The landmark of this site is a proline, set between an alanine and a glutamate in a loop just beyond a helix. It belongs to the HTH-type transcriptional repressor NsrR from Planctomycetota, our target, and the binder is a 113-residue nanobody. All structures and binding outcomes here are computed predictions, with nothing measured.

Target sequence: MLSQTVEYALRAVVYLAQHAPEPQKTSEIAAVTKVPPAYLSKVLQGLRTEDIVHLQRGVGGGVSLAKLPAELTILDVVNAVDPIQRITTCPLDLAAHGVRLCALHRRMDDAIKEMENAFRSTTLAELLQDPNPSVPLCGAED

Starting nanobody: QVQLQESGGGLVQPGGSLRLSCAASGTINLKYGVGWYRQAPGKERELVASINLGDRTNYAESVEGRFTISRDNVKNTLYLQMNSLKPEDTAMYYCRDFIFNSWGQGTQVTVSS

A model of the two together, with the target as the first chain:
Amino acid sequence: MLSQTVEYALRAVVYLAQHAPEPQKTSEIAAVTKVPPAYLSKVLQGLRTEDIVHLQRGVGGGVSLAKLPAELTILDVVNAVDPIQRITTCPLDLAAHGVRLCALHRRMDDAIKEMENAFRSTTLAELLQDPNPSVPLCGAED
Amino acid sequence: QVQLQESGGGLVQPGGSLRLSCAASGTINLKYGVGWYRQAPGKERELVASINLGDRTNYAESVEGRFTISRDNVKNTLYLQMNSLKPEDTAMYYCRDFIFNSWGQGTQVTVSS
Repeated sequence: MLSQTVEYALRAVVYLAQHAPEPQKTSEIAAVTKVPPAYLSKVLQGLRTEDIVHLQRGVGGGVSLAKLPAELTILDVVNAVDPIQRITTCPLDLAAHGVRLCALHRRMDDAIKEMENAFRSTTLAELLQDPNPSVPLCGAED
Repeated sequence: QVQLQESGGGLVQPGGSLRLSCAASGTINLKYGVGWYRQAPGKERELVASINLGDRTNYAESVEGRFTISRDNVKNTLYLQMNSLKPEDTAMYYCRDFIFNSWGQGTQVTVSS
């Protein structure tokens, strides 16, 4: 299950992509995306650290994407705020397994890999051009 | 596949007017951020005007009050109305979609007495 942090980060980034390249006030992001303001601050710090957003102070400042929507994937956002954990060694630390995965954990890691691939293949630009009648954010634009 | 096609350029005398058009096709719709850029010979490409979601506009200082950006979401077309043209407005004009970072091929505007 994807974390609440990932959900909130994706809402914020989709909103910023819709308004690119115009900087957006944090209060407006929180209001439209319905992300709690304190949680949004945590999310934006993670995104800033990974160069996904810029924070600009002063008049006309705010938060903007640091990457073009066509160059930013869902996976980039996920890994900036709650990195996907691959299973590379047996979590049970059994001597018989060593550094290789048993059948159970190999199957679990294969499922995680498929999720990574799906997120790697989807850009923010693709989300904004999706033919679905609903906009990328539920109720954000009628 | 995103395609942007500019038209409406030409030769005009100082003080004259032109209206540029940019037609979008493919998966692009122009409701998000789009803009006009220009490049004079030997100069870097510069932003002239942009229009964003919610129809908020921004203009370069050198054109403010003379140029007007607008769009028609039904025709999926971006416009630049250029009035009171000056010789320094001479350039190749390009439209750009900010979502896909797509550029048109440009239309030449020449302001000459």

Numbering runs sequentially along each chain, without any antibody scheme. The landmark is the target's Pro21, and the site also takes in its Leu68–Glu71 loop and the helix bearing Ala125, Leu128 and Gln129. Mutated residues always belong to the nanobody, and the residues they touch belong to the target. Each trial modifies the best design so far and is compared with it.

## Trial 1: Tyr32Arg

Tyr32, in the CDR1 loop, rests against the target's Gln18 and Leu128. Changed to arginine, it leaves the design scoring far below the start, with no reliable binding pose. A flexible, charged chain is probably a poor substitute for a flat ring beside a leucine.

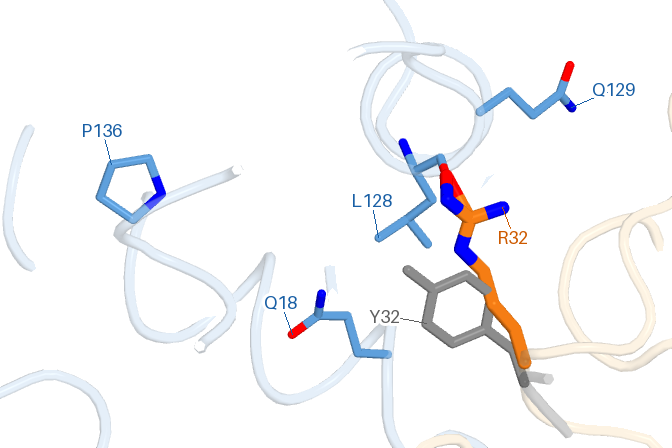
Tyr32Arg near the target's Gln18 and Leu128, with the old side chain gray, the new one orange and target residues blue. Each close-up shows one of several predicted models, with close polar atoms joined by dashes; the description keeps to bonds found in a majority of the models.

## Trial 2: Leu53Ile and Gly54Tyr

In CDR2, Leu53 lies against Gln18 and His19, while Gly54 has no consistent partner. The pair scores far below the start, and the complex cannot be placed with confidence. Branching near the backbone at 53, or a bulky ring replacing glycine, could each disturb the loop.

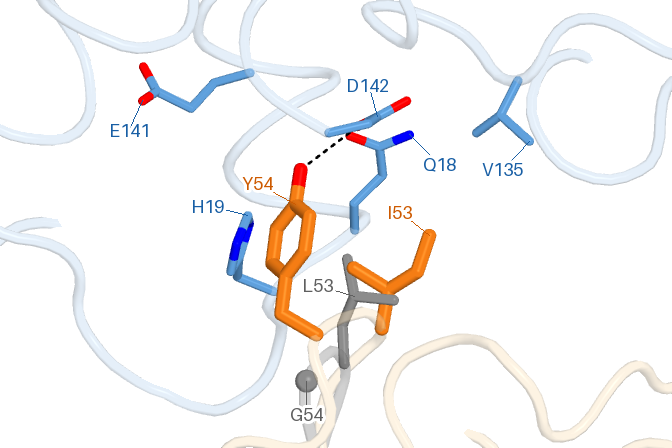
Leu53Ile and Gly54Tyr with the target's Gln18 and His19.

## Trial 3: Tyr32Pro and Asn52Ala

Tyr32 contacts Gln18 and Leu128, and Asn52 of CDR2 only grazes Ala20, Pro21 and Glu22. This variant lands far below the start, without a trustworthy pose. Proline removes the ring and constrains the backbone, a plausible cause, although the alanine may contribute.

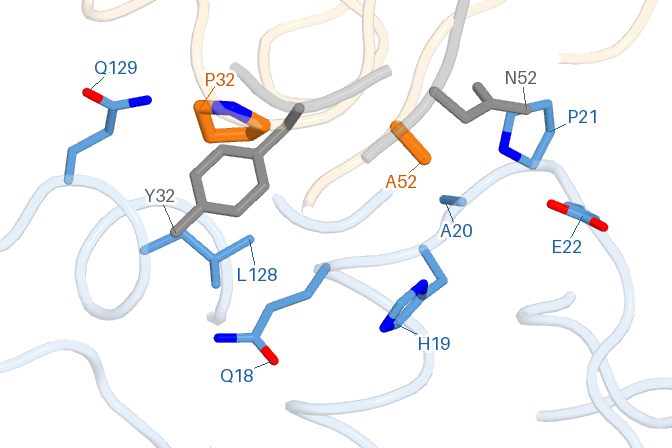
Tyr32Pro and Asn52Ala beside target residues Gln18 to Glu22 and Leu128.

## Trial 4: Asn29Gln and Ile99Phe

Asn29 in CDR1 brushes Gln129. Ile99 in CDR3 nestles among Pro69, Ala125 and Leu128, and its backbone hydrogen-bonds to that of Ala70. With both mutations, the design scores far below the start and has no dependable pose. A rigid phenyl ring may suit this hydrophobic niche poorly, but the two changes cannot be separated.

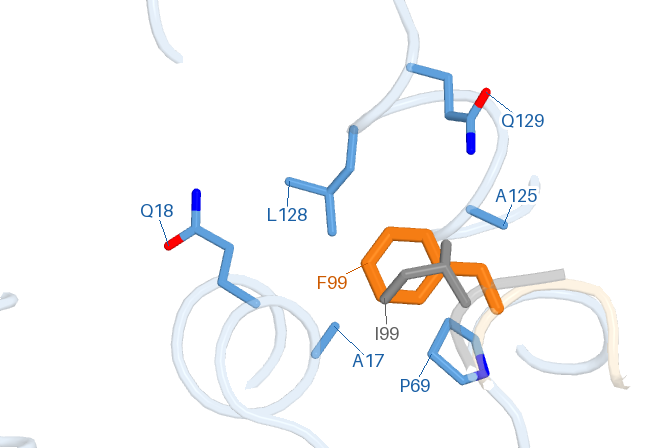
Ile99Phe among the target's Pro69, Ala125 and Leu128.

## Trial 5: Tyr32Asn and Leu53Thr

Tyr32 and Leu53 both touch Gln18, with the former also reaching Leu128 and the latter His19. The result is far below the start, and no convincing pose emerges. Two smaller, more polar side chains probably leave too little surface against the target.

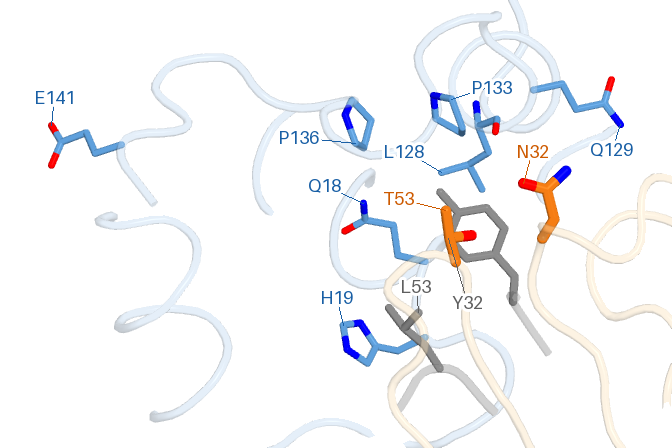
Tyr32Asn and Leu53Thr near the target's Gln18, His19 and Leu128.

## Trial 6: Ile28Asn and Phe98Tyr

Ile28 in CDR1 makes only glancing contact with Gln129, and Phe98 in CDR3 sits on Pro21. The variant scores above the start and becomes the best design so far.

Tyr98 now spans two target loops, touching Ala20, Pro21, Leu68 and Pro69. Asn28 settles against Gln129, and the nanobody's Thr27 also packs against that glutamine and hydrogen-bonds to it. Aromatic rings pair well with prolines, and polar groups suit a glutamine, so either mutation could help.

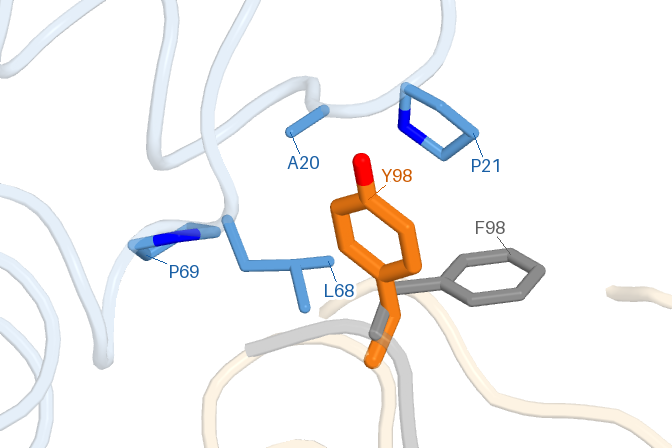
Phe98Tyr with the target's Ala20, Pro21, Leu68 and Pro69.

## Trial 7: Thr27Leu

Thr27 in CDR1 leans on Gln129 and forms a hydrogen bond with it. The leucine version scores level with the best design so far and is not kept. Leu27 hardly reaches Gln129, so that hydrogen bond seems dispensable, perhaps because water can satisfy the glutamine equally well.

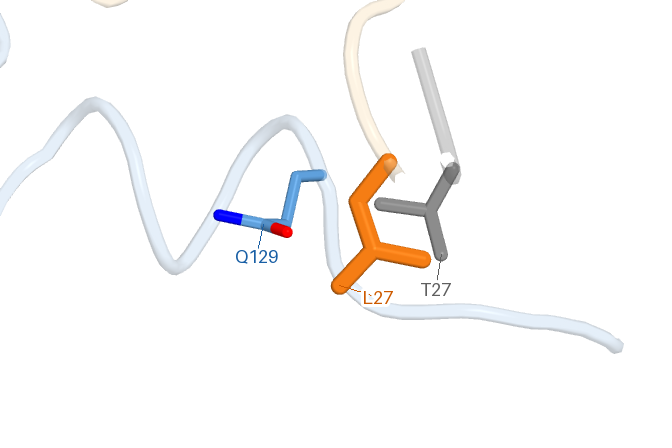
Thr27Leu beside the target's Gln129.

## Trial 8: Leu53Asn and Ile99Leu

Leu53 covers Gln18 and His19, while Ile99 contacts Pro69, Ala125 and Leu128 and makes its backbone bond to Ala70. Together the mutations score far below the best design so far, leaving the pose uncertain. Asparagine is the larger chemical departure, which makes it the likelier culprit, though this trial cannot establish that.

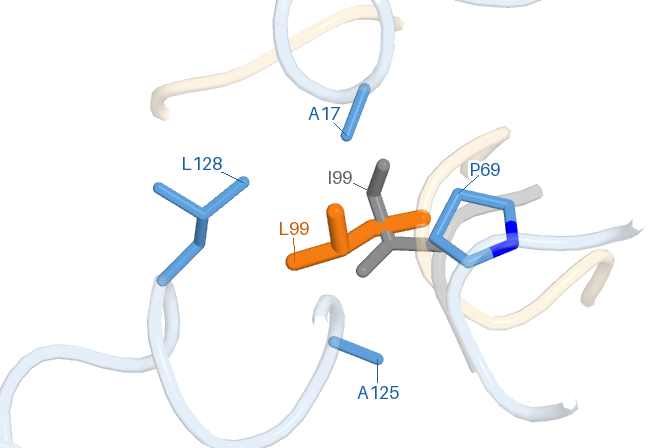
Ile99Leu near the target's Ala17, Pro69, Ala125 and Leu128.

## Trial 9: Asn28Ile and Phe100Trp

Asn28 touches Gln129, and Phe100 in CDR3 lies across Ala125 and Gln129. The outcome is about even with the best design so far, which stays in place.

Trp100 adds Glu126 to its contacts, while Ile28 only skims Gln129. That glutamine loses the nanobody's Thr27 but gains packing from Ile99 and a hydrogen bond involving backbone with Asn29. This edge of the interface appears to accept several arrangements, although a gain and a loss could be cancelling.

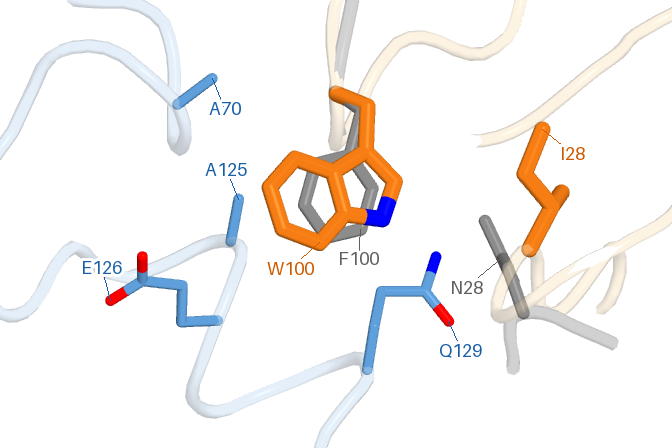
Phe100Trp and Asn28Ile near the target's Ala125, Glu126 and Gln129.

## Trial 10: Gly33Tyr and Ile99Leu

Gly33 in CDR1 scarcely meets Ala20, and Ile99 occupies the niche of Pro69, Ala125 and Leu128, bonded to the Ala70 backbone. This combination scores above the best design so far, and both mutations are carried forward.

Tyr33 packs against Pro21 and Glu22, and Leu99 keeps all of isoleucine's contacts. In the nanobody's CDR2, Asn52 now touches and hydrogen-bonds to Glu22, while Leu53 eases away from Gln18 and His19. A second ring on Pro21 is an attractive explanation, though Tyr33 is not tested alone. Leucine is evidently acceptable at 99 here, which casts further suspicion on Leu53Asn in trial 8.

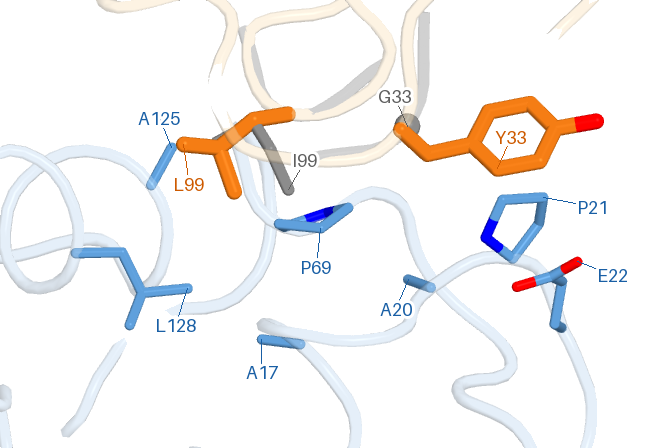
Gly33Tyr and Ile99Leu with the target's Pro21, Glu22, Pro69, Ala125 and Leu128.

## Trial 11: Tyr32Trp and Tyr98Met

Tyr32 packs on Gln18 and Leu128 and by now also hydrogen-bonds to the Leu128 backbone. Tyr98 bridges Ala20, Pro21, Leu68 and Pro69. Replacing both drops the design far below the best so far, with no credible pose. Tryptophan is bulkier and lacks the hydroxyl, while methionine offers the prolines no flat face, so either might be responsible.

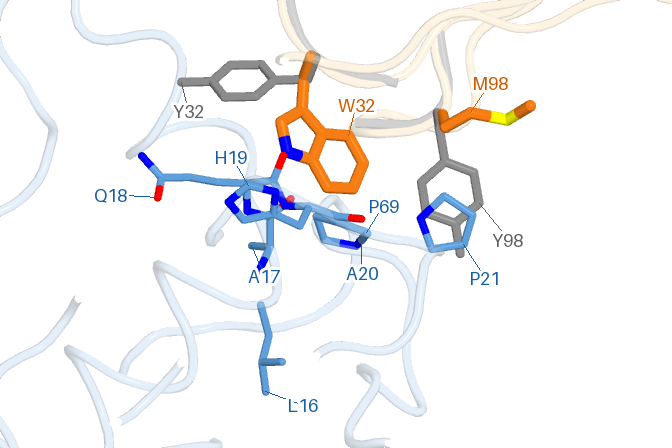
Tyr32Trp and Tyr98Met laid onto the earlier design's pose, near the target's Gln18, Ala20, Pro21 and Pro69.

## Trial 12: Asn52His and Phe100Gln

Asn52 packs against Glu22 and hydrogen-bonds to it, and Phe100 covers Ala125 and Gln129. The variant scores below the best design so far.

His52 preserves both interactions, but Gln100 retains only Gln129. Elsewhere in the nanobody, Leu53 regains Gln18 and Leu99 reaches Gln129, while Thr27 stops packing on Gln129 and Tyr33 on Glu22. Losing the hydrophobic cover over Ala125 may account for the decline, though the histidine could share the blame.

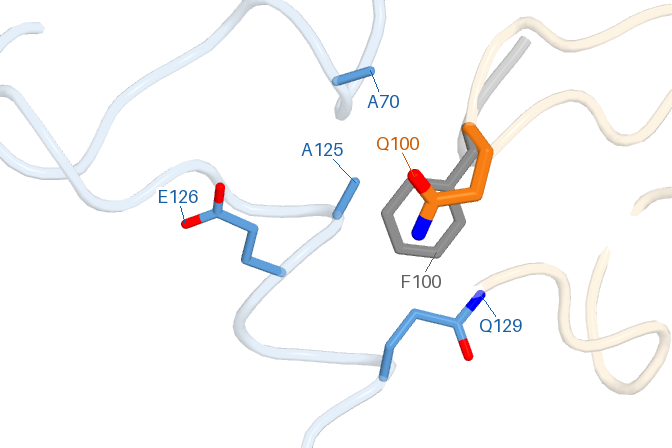
Phe100Gln beside the target's Ala125, Glu126 and Gln129.

## Trial 13: Leu99Met

Leu99 sits among Pro69, Ala125 and Leu128, with a backbone hydrogen bond to Ala70. Methionine scores above it, giving a new best design so far.

Met99 touches the same three residues, yet the backbone bond disappears, as does a salt bridge between the nanobody's Arg56 and the target's Glu22. The contacts therefore do not explain the gain. A flexible, unbranched chain may simply fit the niche more comfortably.

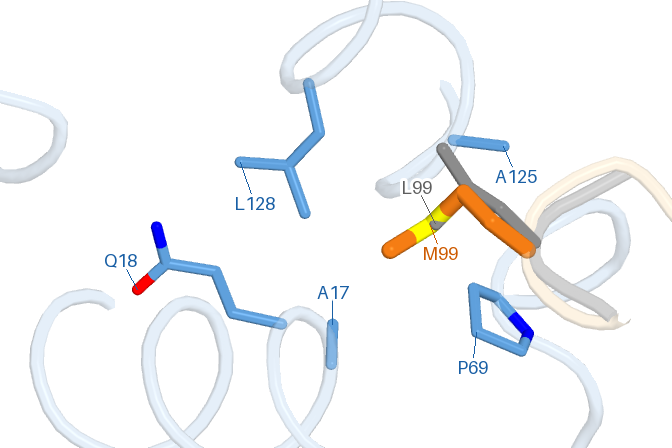
Leu99Met among the target's Ala17, Pro69, Ala125 and Leu128.

## Trial 14: Asn52Arg and Leu53Gln

Asn52 holds Glu22 through packing and a hydrogen bond, while Leu53 now only brushes Gln18 and His19. The double mutant scores far below the best design so far.

Arg52 packs on Glu22 and forms a salt bridge with it, and Gln53 just grazes Gln18. These contacts do not account for so large a fall. Arginine's bulk or the loss of leucine may unsettle CDR2, and a new charge pair clearly guarantees nothing.

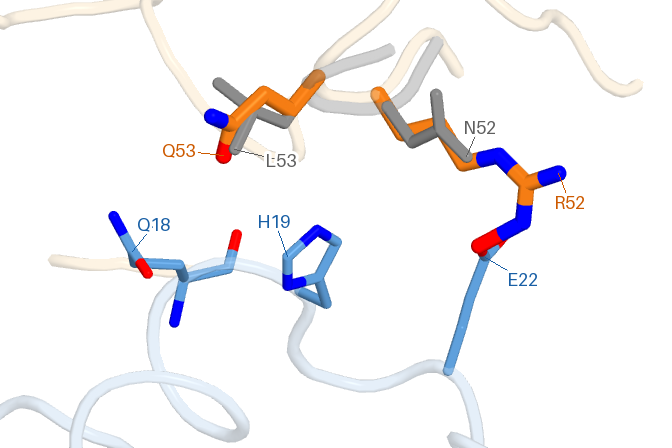
Asn52Arg and Leu53Gln with the target's Gln18, His19 and Glu22.

## Trial 15: Tyr32Asn and Tyr98Phe

Tyr32 contacts Gln18 and Leu128, including the backbone hydrogen bond, and Tyr98 lies across Ala20, Pro21, Leu68 and Pro69. Scoring far below the best design so far, this variant yields no reliable pose. Phenylalanine at 98 was compatible with a pose in the starting design, so suspicion falls mainly on the loss of Tyr32.

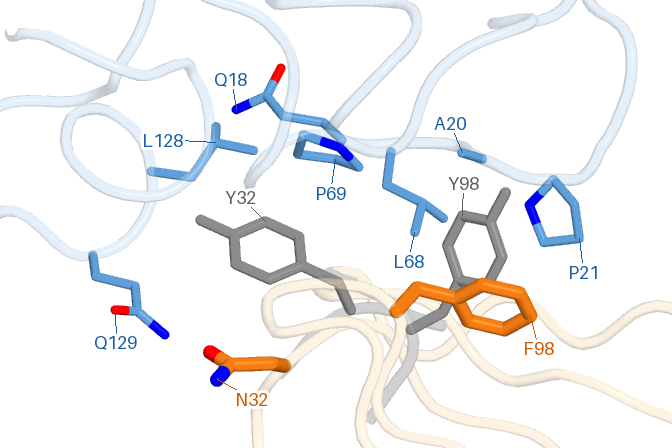
Tyr32Asn and Tyr98Phe near the target's Gln18, Pro21, Pro69 and Leu128.

## Trial 16: Thr27Ile and Met99Phe

Thr27 at this stage only skims Gln129, Asp130 and Pro131, while Met99 packs among Pro69, Ala125 and Leu128. The design comes out far below the best so far.

Ile27 rests on Gln129. Phe99 keeps methionine's partners, adds Ala17 and restores the backbone bond to Ala70, and the nanobody's Asn101 gains a hydrogen bond to Glu71. However, Tyr32 loses both its packing and its hydrogen bond with Leu128. The ring at 99 may be crowding out a more valuable interaction, consistent with trial 4, although phenylalanine has a companion mutation both times.

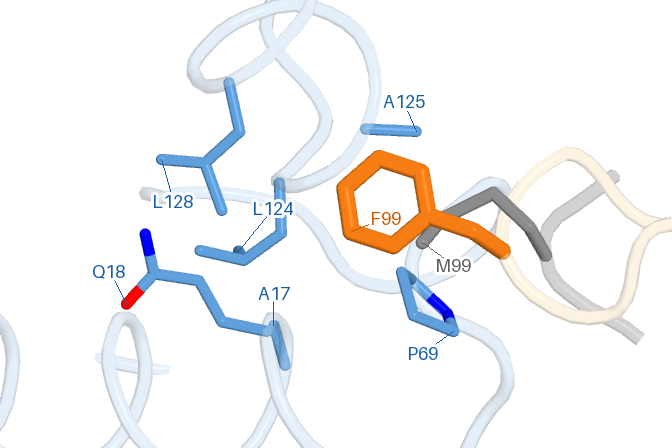
Met99Phe among the target's Ala17, Pro69, Ala125 and Leu128.

## Trial 17: Tyr32Thr and Leu53His

Tyr32 lies against Gln18 and Leu128 and bonds to the latter's backbone, whereas Leu53 touches Gln18 and His19 only lightly. These substitutions put the design far below the best so far.

Thr32 merely brushes Gln129, His53 stays as peripheral as leucine, and Met99 recovers the backbone bond to Ala70. Threonine has a hydroxyl but probably lacks the reach and surface to do tyrosine's job.

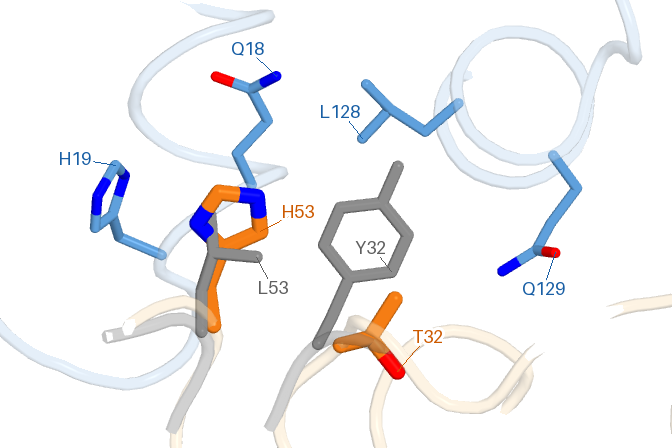
Tyr32Thr and Leu53His near the target's Gln18, His19, Leu128 and Gln129.

## Trial 18: Arg96Phe and Asn101Met

In CDR3, Arg96 grazes Leu68 and Asn101 packs against it. The pair scores below the best design so far. Phe96 has no lasting target contact, and Met101 touches Leu68 just as asparagine does. The contacts say little about the decline, which might reflect a change in how the loop is supported.

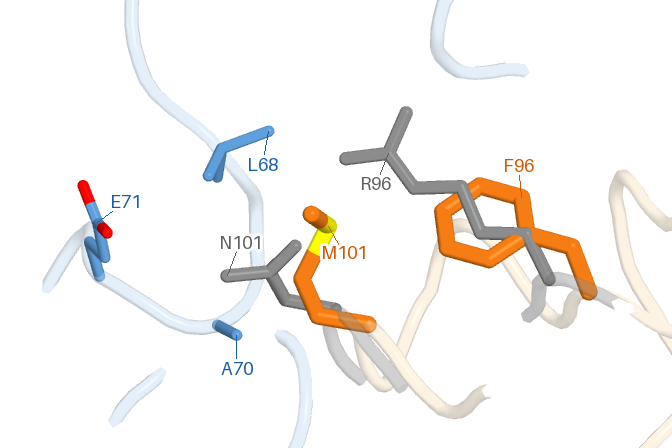
Arg96Phe and Asn101Met near the target's Leu68, Ala70 and Glu71.

## The resulting design

The best design overall comes from trial 13 and carries Ile28Asn, Gly33Tyr, Phe98Tyr and Ile99Met. It scores far above the start, and its interface is predicted with confidence.

Final nanobody: QVQLQESGGGLVQPGGSLRLSCAASGTNNLKYYVGWYRQAPGKERELVASINLGDRTNYAESVEGRFTISRDNVKNTLYLQMNSLKPEDTAMYYCRDYMFNSWGQGTQVTVSS

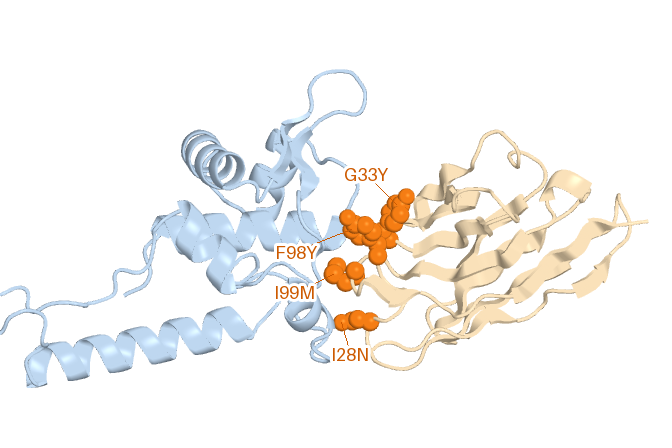
The whole final complex, with the target pale blue, the nanobody pale orange and side chains that differ from the start as orange spheres.

## What this target wants

The predictions favor aromatic rings around the target's Pro21, with the nanobody's Tyr33 on Pro21 and Glu22, and Tyr98 bridging to Leu68 and Pro69. They also favor tyrosine at 32, packed against Gln18 and Leu128 and hydrogen-bonded to the Leu128 backbone. Every variant that replaces it scores far lower, although only arginine is tried alone.

For the niche formed by Pro69, Ala125 and Leu128, the preference is a nonaromatic hydrophobic side chain at 99, with methionine the best tried. Position 100 appears to need a ring, phenylalanine or tryptophan, over Ala125. Small polar residues complete the modelled interface: Asn28 bonds to the Leu128 backbone, Asn52 bonds to Glu22, and Asn101 rests on Leu68. Position 27 tolerates leucine.

The predictions argue against phenylalanine at 99 and, on the evidence of paired mutations only, against glutamine at 100 or replacing Leu53. Extra hydrogen bonds and salt bridges do not reliably improve predicted binding here, so preserve the packing around Pro21 and Leu128 first.